The target was the DUF7053 domain-containing protein from Pyricularia.

Target sequence: MVAQMTIEVSYPLPPDLPPSAVLAALHTSYEPLMKPHPFQKGFKRRPLSVDEVVDDPFFRADGRKLESYEVSDRIPILPGVHKDITVPAVFQSFDGGVRCRADAPGGVRIWSVYEPRKAAAAGGESGGAGFELHETAVIECSAIFKRFVAKNFETSHRENLKGIVGLLADMHRQGEKRGVLTGM

Starting binder sequence: MTEEQKKEIAELVDRVLKKVDPDDAKDDPDAYELVKRLGTAYLAGEDDPSVSSSQGAALKYFLLEALRELQ

The predicted pose of the binder on its target:
Amino acid sequence: MVAQMTIEVSYPLPPDLPPSAVLAALHTSYEPLMKPHPFQKGFKRRPLSVDEVVDDPFFRADGRKLESYEVSDRIPILPGVHKDITVPAVFQSFDGGVRCRADAPGGVRIWSVYEPRKAAAAGGESGGAGFELHETAVIECSAIFKRFVAKNFETSHRENLKGIVGLLADMHRQGEKRGVLTGM
Amino acid sequence: MTEEQKKEIAELVDRVLKKVDPDDAKDDPDAYELVKRLGTAYLAGEDDPSVSSSQGAALKYFLLEALRELQ
Repeated sequence: MVAQMTIEVSYPLPPDLPPSAVLAALHTSYEPLMKPHPFQKGFKRRPLSVDEVVDDPFFRADGRKLESYEVSDRIPILPGVHKDITVPAVFQSFDGGVRCRADAPGGVRIWSVYEPRKAAAAGGESGGAGFELHETAVIECSAIFKRFVAKNFETSHRENLKGIVGLLADMHRQGEKRGVLTGM
Repeated sequence: MTEEQKKEIAELVDRVLKKVDPDDAKDDPDAYELVKRLGTAYLAGEDDPSVSSSQGAALKYFLLEALRELQ
């Protein structure tokens, strides 16, 4: 029996990275969602056929134009042994964030929504910058494997979010430096 | 791929699965051994992609993600 499993993971934004800057960066380029991944060989934009997406209600009319990428990894397993994988990913920006559907190895499909948001614990701090990058992800899996998938899925995607936030923070700091220099 | 390499891959899969959930081997030993066998075959390049089912697909994704983090 196959069931869908939903997980939610979050990673806090550093104080110098406002959520509006996260949203603007992700709407400008999806590379920060693909780039911070160990063993990645690269990614490239690919053409998207309507047949790949027409029947998927995950992509909504309120969103912007779909963009497709191909992400390639070479994962070392043993000395001299590796596993090559290629994952097509389709992205759609919307007002609150970005939707991504990834076709992982073995025919697994993962539907992720990335949104900057106010952190649940931040409501107790006066004037605090309690913001996070949040991911809601849905994967299909067999009930027999659900425990293995759920625990690994949460951990790996939280580590991914950490890498994404780190890259976005670095990009924002570089943009602030250039703005100061050129805005004189 | 050598028989020694296949044994090393099986040991790697076992370490990954126990890191993710140390209690699964005790709680559901038949499911644990199935997951271990399927994962080992996948990483060794011995699974048949024409017979892949949705039941095994999440396992392949999960193993690759866990391997990235372990390394």

All structures and binding outcomes here were computed, not measured.

## Variant 1: Gly56

The binder received lysine in place of Gly56, in helix 3. The starting design had no reliable pose, so the glycine's contacts were unknown. For this variant, binding was expected to be weaker than the starting design's. Its placement was also uncertain, leaving no structural explanation, and it was set aside.

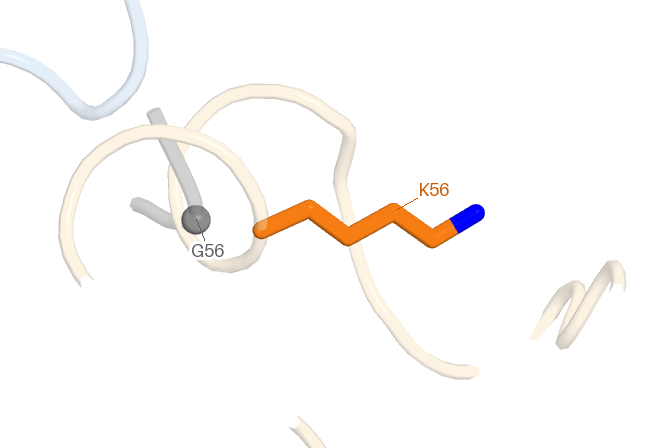
Lysine (orange) in place of Gly56 (gray), with the old binder laid onto the new pose and no target residue (otherwise blue) near enough to draw. Each close-up shows one of several predicted models, with close polar atoms joined by dashes; the description keeps to bonds found in a majority of the models.

## Variant 2: Leu67

Helix 3 took isoleucine in place of Leu67, whose contacts were likewise unknown. Predicted target engagement improved greatly, and this became the best design so far. The binder now had a defined pose, with Ile67 against the target's Ile75 and Ile77. Branching nearer the backbone may have fitted this hydrophobic strand better.

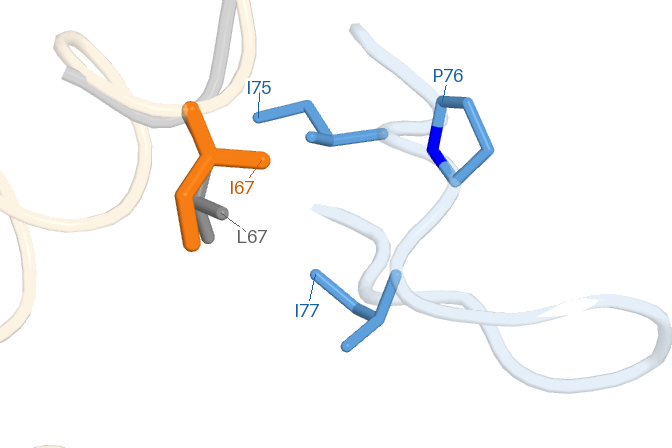
Isoleucine in place of Leu67, with target Ile75, Pro76 and Ile77.

## Variant 3: Leu64

This variant had alanine in place of Leu64, a helix 3 residue resting on target Ile75 and Lys83. It was predicted to be a far weaker binder than the best design so far. No dependable pose remained, suggesting that a methyl group was too small to hold the helix against those strands.

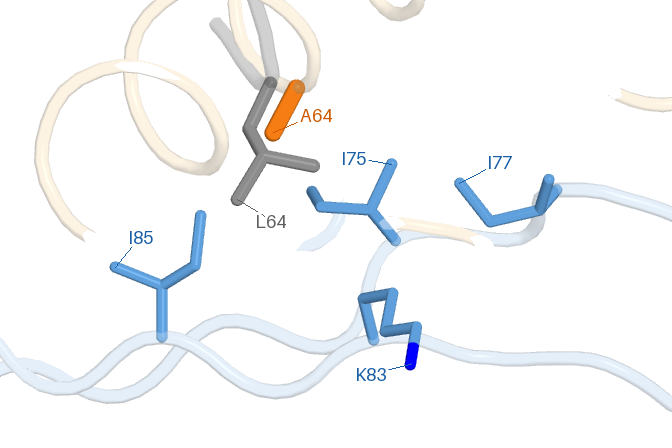
Alanine in place of Leu64, with target Ile75, Ile77, Lys83 and Ile85.

## Variant 4: Tyr61

Valine went in place of Tyr61, which reached from helix 3 to target Ile85, Ala104 and Ile110. The replacement sharply reduced modelled binding. Valine met target Ala104 and Val108 but neither isoleucine, so it probably lacked the reach to span this nonpolar patch.

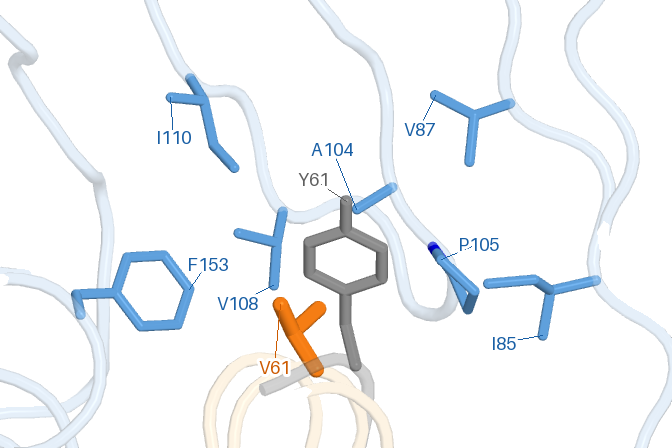
Valine in place of Tyr61, with target Ile85, Ala104, Val108 and Ile110.

## Variant 5: Ala66

Helix 3 received glutamate in place of Ala66, which only grazed target Phe148, Asn152 and Ser156. Binding was expected to be much weaker than for the best design so far. Glutamate hydrogen-bonded to target Asn152, but binder Val20 lost contact with that residue, and binder Asp27 lost its salt bridge to target Arg147. The larger, charged side chain may have crowded the interface.

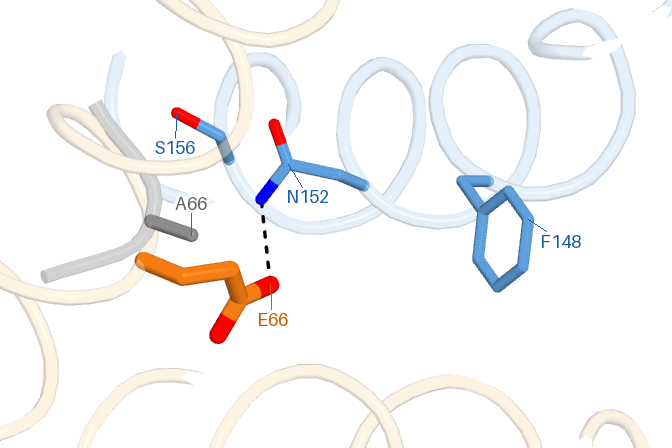
Glutamate in place of Ala66, with target Phe148, Asn152 and Ser156.

## Variant 6: Asp21

A binder loop took tyrosine in place of Asp21, which formed a salt bridge with target Arg147 and touched Lys151. Computed engagement fell steeply. The tyrosine lay against target Phe148 and Lys151 and hydrogen-bonded to the Phe148 backbone, apparently a poor trade for a negative charge beside basic residues.

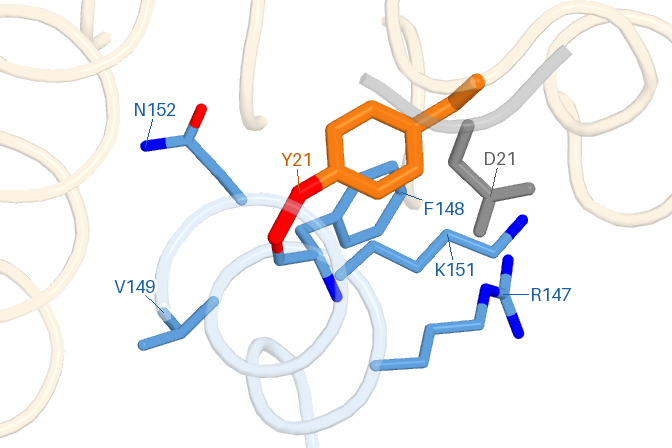
Tyrosine in place of Asp21, with target Arg147, Phe148 and Lys151.

## Variant 7: Arg68

This variant had leucine in place of Arg68 in helix 3. On the target, the arginine paired with Asp73, hydrogen-bonded to His37 and touched Pro38, Phe39 and Ile75. Carrying leucine, the binder was predicted to be weaker than the best design so far. Much of the packing survived, which pointed to the lost salt bridge and hydrogen bond as the likely cost.

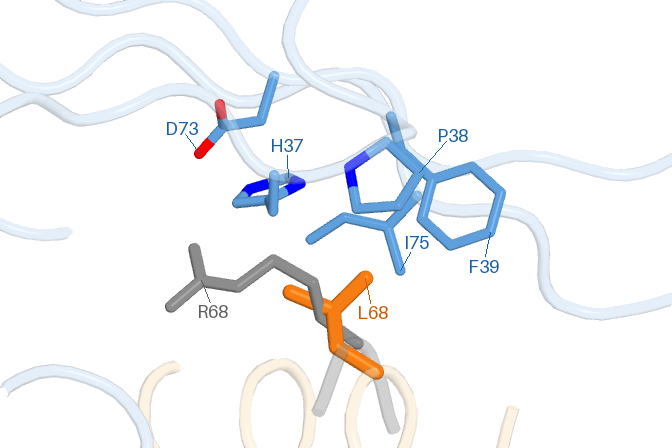
Leucine in place of Arg68, with target His37, Phe39, Asp73 and Ile75.

## Variant 8: Leu38, Leu59 and Glu69

Helix 2 took valine in place of Leu38, while helix 3 took arginine in place of Leu59 and histidine in place of Glu69. Both leucines had touched target Phe145, Leu59 also met Phe148, and Glu69 met target Ser156. Together the replacements greatly reduced predicted binding. Valine made no lasting contact, arginine kept only Phe145, and histidine met target Pro38 and Ser156. Poorer hydrophobic cover of the phenylalanines was a plausible cause, though no replacement was tested alone.

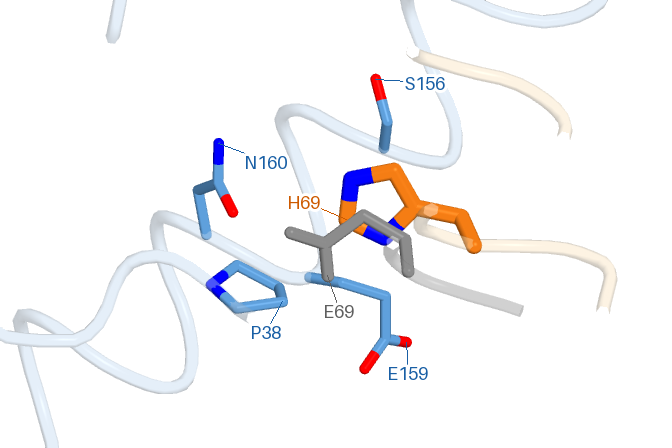
Histidine in place of Glu69, with target Pro38, Ser156 and Glu159.

## Variant 9: Ser50, Ala58 and Phe62

The binder received alanine in place of Ser50, glycine in place of Ala58 and methionine in place of Phe62. The loop serine had no consistent partner; in helix 3, Ala58 touched target Cys141, and Phe62 packed among target Ile110, Ile139, Val149 and Phe153. Binding was expected to be weaker than for the best design so far. Ala50 stayed unengaged, glycine made only glancing contacts, and methionine met target Phe148, Val149, Asn152 and Phe153 but neither isoleucine. Thinner packing may have been responsible, but the individual effects could not be separated.

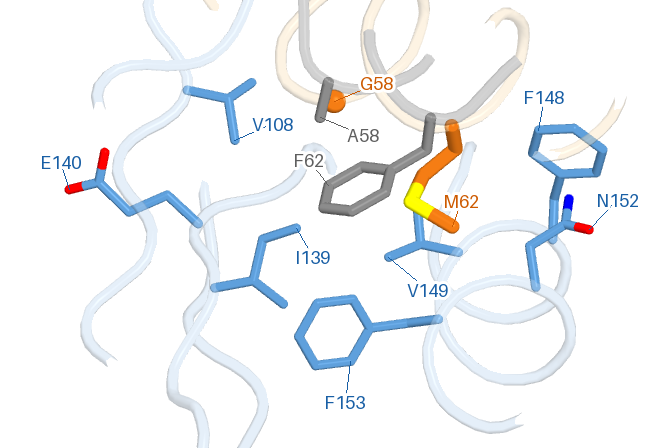
Methionine in place of Phe62 and glycine in place of Ala58, with target Val108, Ile139, Val149 and Phe153.

## Variant 10: Leu43, Ser53 and Gln71

This variant combined valine in place of Leu43, aspartate in place of Ser53 and asparagine in place of Gln71. Leu43 in helix 2 had touched target Ile77, loop residue Ser53 skimmed target Gly106, and terminal Gln71 met target Phe39 and hydrogen-bonded to the Pro76 backbone. Modelled engagement was greatly reduced. The binder could no longer be placed reliably, so contacts could not show which replacement mattered.

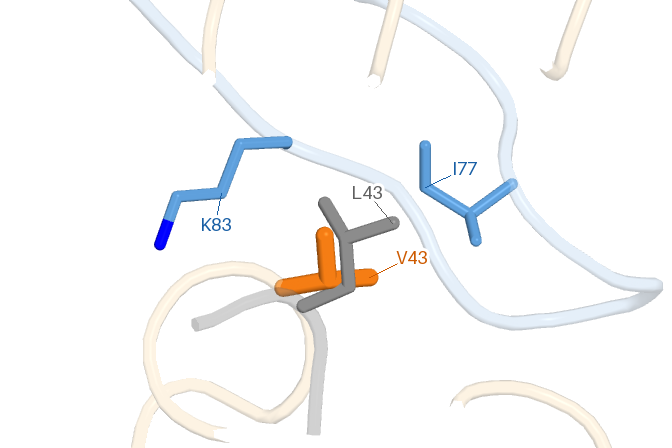
Valine in place of Leu43, with target Ile77 and Lys83.

## Variant 11: Ala58, Glu65 and Glu69

Helix 3 took leucine in place of Ala58, lysine in place of Glu65 and threonine in place of Glu69. The alanine had touched target Cys141, both glutamates met target Ser156, and Glu65 hydrogen-bonded to target Asn152 and His157. This binder was predicted to be about as strong as the best design so far, which was retained. Leucine added target Val108 and Val149, lysine kept the His157 bond, and threonine met target Ser156 and Glu159. Gains may have offset losses, such as binder Leu38 leaving target Phe145.

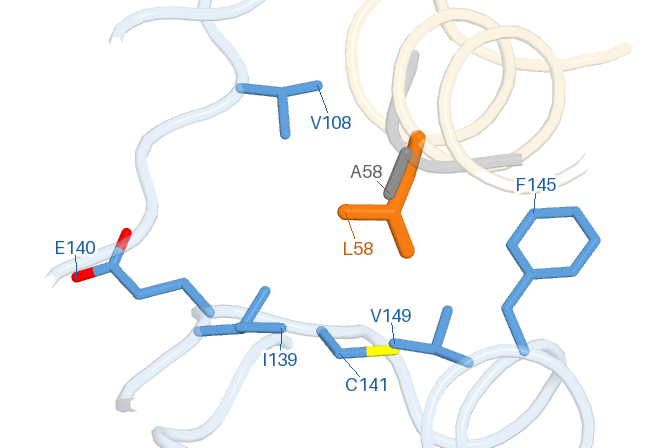
Leucine in place of Ala58, with target Val108, Cys141 and Val149.

## Variant 12: Asp21

Glycine went in place of Asp21, the loop partner of target Arg147 and Lys151. The replacement cut predicted binding severely and left no trustworthy pose. Glycine may have loosened the loop, but the outcome with tyrosine suggested a shared cause in the missing carboxylate.

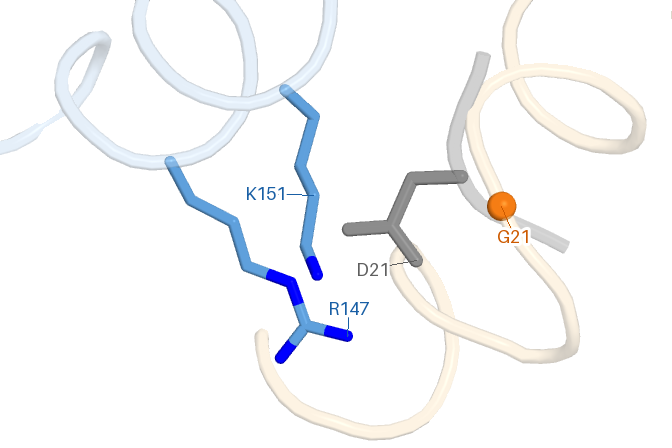
Glycine in place of Asp21, laid onto the earlier design's pose, with target Arg147 and Lys151.

## Variant 13: Glu65

Helix 3 received aspartate in place of Glu65, which hydrogen-bonded to target Asn152 and His157. Binding was expected to be weaker than for the best design so far. Aspartate bonded to target Ser156 instead. Reach seemed more important than charge, since the longer lysine in variant 11 had still met His157.

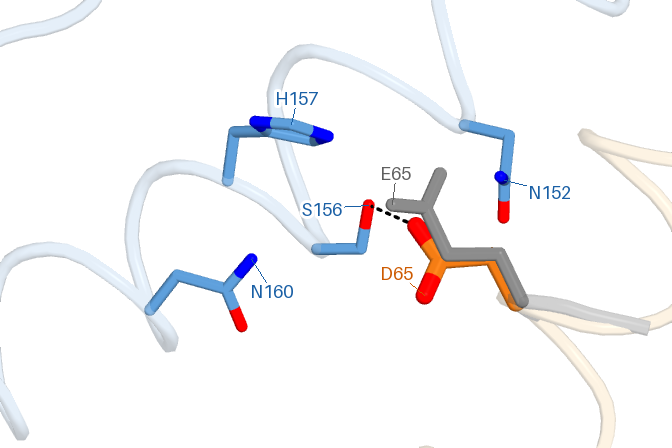
Aspartate in place of Glu65, with target Asn152, Ser156 and His157.

## Variant 14: Asp24

This variant had tryptophan in place of Asp24, a loop residue salt-bridged to target Arg147. Computed engagement improved, making this the best design so far. Tryptophan lay against both Arg147 and target Phe148, and binder Ser54 and Gln55 gained hydrogen bonds to the target. The broad indole ring probably suited a cation next to an aromatic residue, while binder Asp27 still supplied a countercharge.

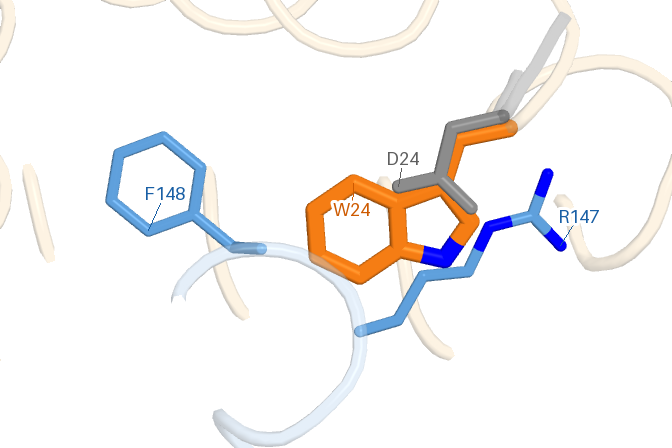
Tryptophan in place of Asp24, with target Arg147 and Phe148.

## Variant 15: Leu12, Asp27 and Arg68

The binder received isoleucine in place of Leu12, asparagine in place of Asp27 and glutamine in place of Arg68. Leu12 in helix 1 had touched target Ile77, while the loop aspartate and helix 3 arginine paired with target Arg147 and Asp73, respectively. It was predicted to be a much weaker binder than the best design so far. Isoleucine kept Ile77 and added target Leu78, but both salt bridges disappeared. Their loss was the likeliest cause, consistent with variant 7, although the effects were not isolated here.

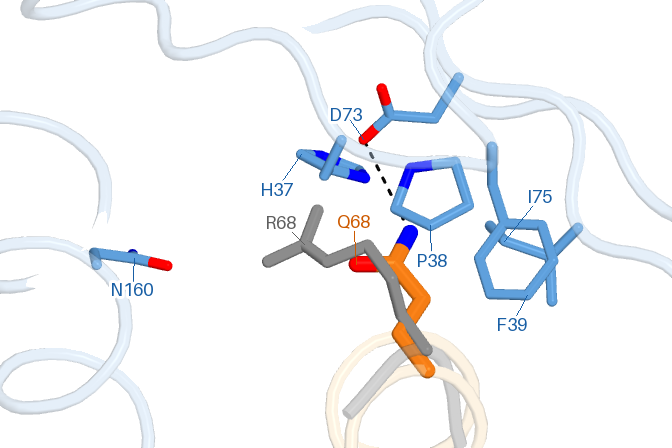
Glutamine in place of Arg68, with target His37, Phe39, Asp73 and Ile75.

## Variant 16: Tyr61

Helix 3 took phenylalanine in place of Tyr61, which now rested on target Ile85, Ala104 and Pro105. Removing the hydroxyl reduced modelled binding. The ring exchanged Pro105 for target Ile110, and binder Leu43, Ser54 and Gln55 lost hydrogen bonds to the target. The hydroxyl had shown no target hydrogen bond of its own, so it may have helped position the ring.

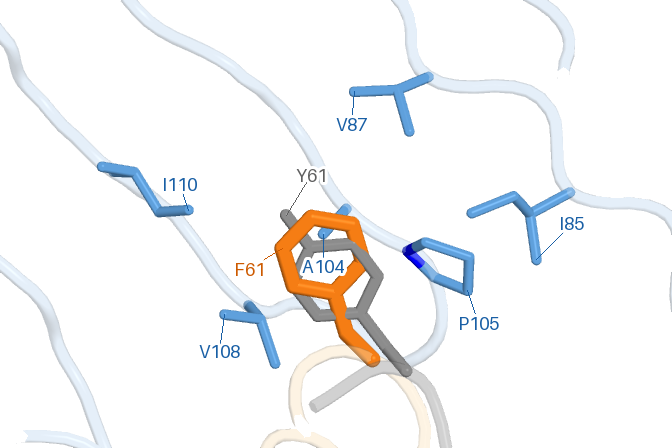
Phenylalanine in place of Tyr61, with target Ile85, Ala104, Pro105 and Ile110.

## Variant 17: Gln5, Val35 and Leu59

This variant combined leucine in place of Gln5 (helix 1), glutamine in place of Val35 (helix 2) and phenylalanine in place of Leu59 (helix 3). Gln5 had touched target Leu78, Val35 brushed target Ile144 and Phe145, and Leu59 rested on Phe145. Binding was expected to be stronger than for the best design so far, and all three were carried forward. Phe59 engaged both target Phe145 and Phe148, whereas Leu5 made only faint contacts and Gln35 none that persisted. Aromatic packing was a plausible explanation, but the gain belonged to the set.

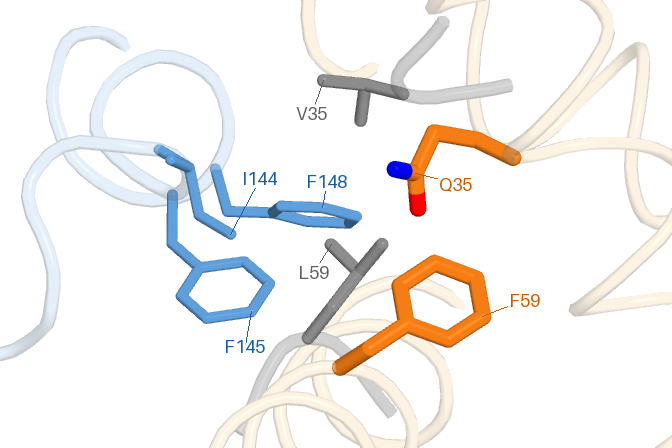
Phenylalanine in place of Leu59 and glutamine in place of Val35, with target Ile144, Phe145 and Phe148.

## Variant 18: Phe62

Helix 3 received leucine in place of Phe62, which sat among target Val108, Ile139, Cys141, Phe145, Phe148 and Val149. Predicted engagement was lower than for the best design so far. Leucine packed only against target Val149 and Phe153, with a backbone hydrogen bond to Asn152, and probably left the pocket underfilled.

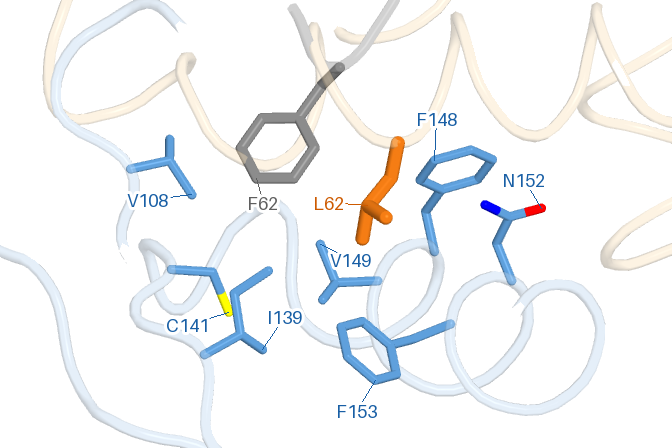
Leucine in place of Phe62, with target Val108, Ile139, Val149 and Phe153.

## The best design and what the target wants

Variant 17 ranked best overall, with predicted binding far stronger than the starting design's. It carried the new residues Leu5, Trp24, Gln35, Phe59 and Ile67.

Final binder sequence: MTEELKKEIAELVDRVLKKVDPDWAKDDPDAYELQKRLGTAYLAGEDDPSVSSSQGAAFKYFLLEAIRELQ

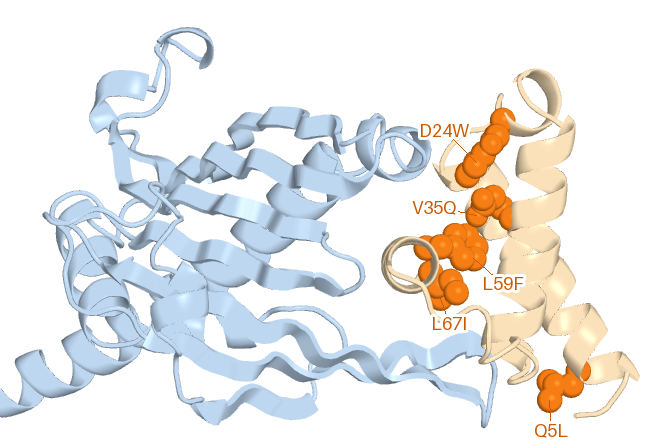
The final complex, with the target pale blue, the binder pale orange and side chains that differ from the start as orange spheres.

The predictions favored an interface carried mainly by the binder's helix 3. Its Phe62 filled the hydrophobic pocket around target Val108, Ile139 and Val149, and its Tyr61 covered target Ala104 and Pro105. Binder Phe59, tested only in combination, lay against target Phe145 and Phe148. Aliphatic side chains suited the target's strands from Ile75 to Ile85, specifically leucine at binder position 64 and isoleucine at 67.

Around that core, the models preferred binder Arg68 opposite target Asp73, and Asp21 and probably Asp27 opposite target Arg147. They also favored tryptophan at binder position 24, over target Arg147 and Phe148, along with a long polar side chain at 65 and a small one at 66.

The predictions argued against shrinking binder positions 61, 62 or 64, dropping the Tyr61 hydroxyl, shortening Glu65, putting glutamate at 66, or removing the charges at 21 and 68.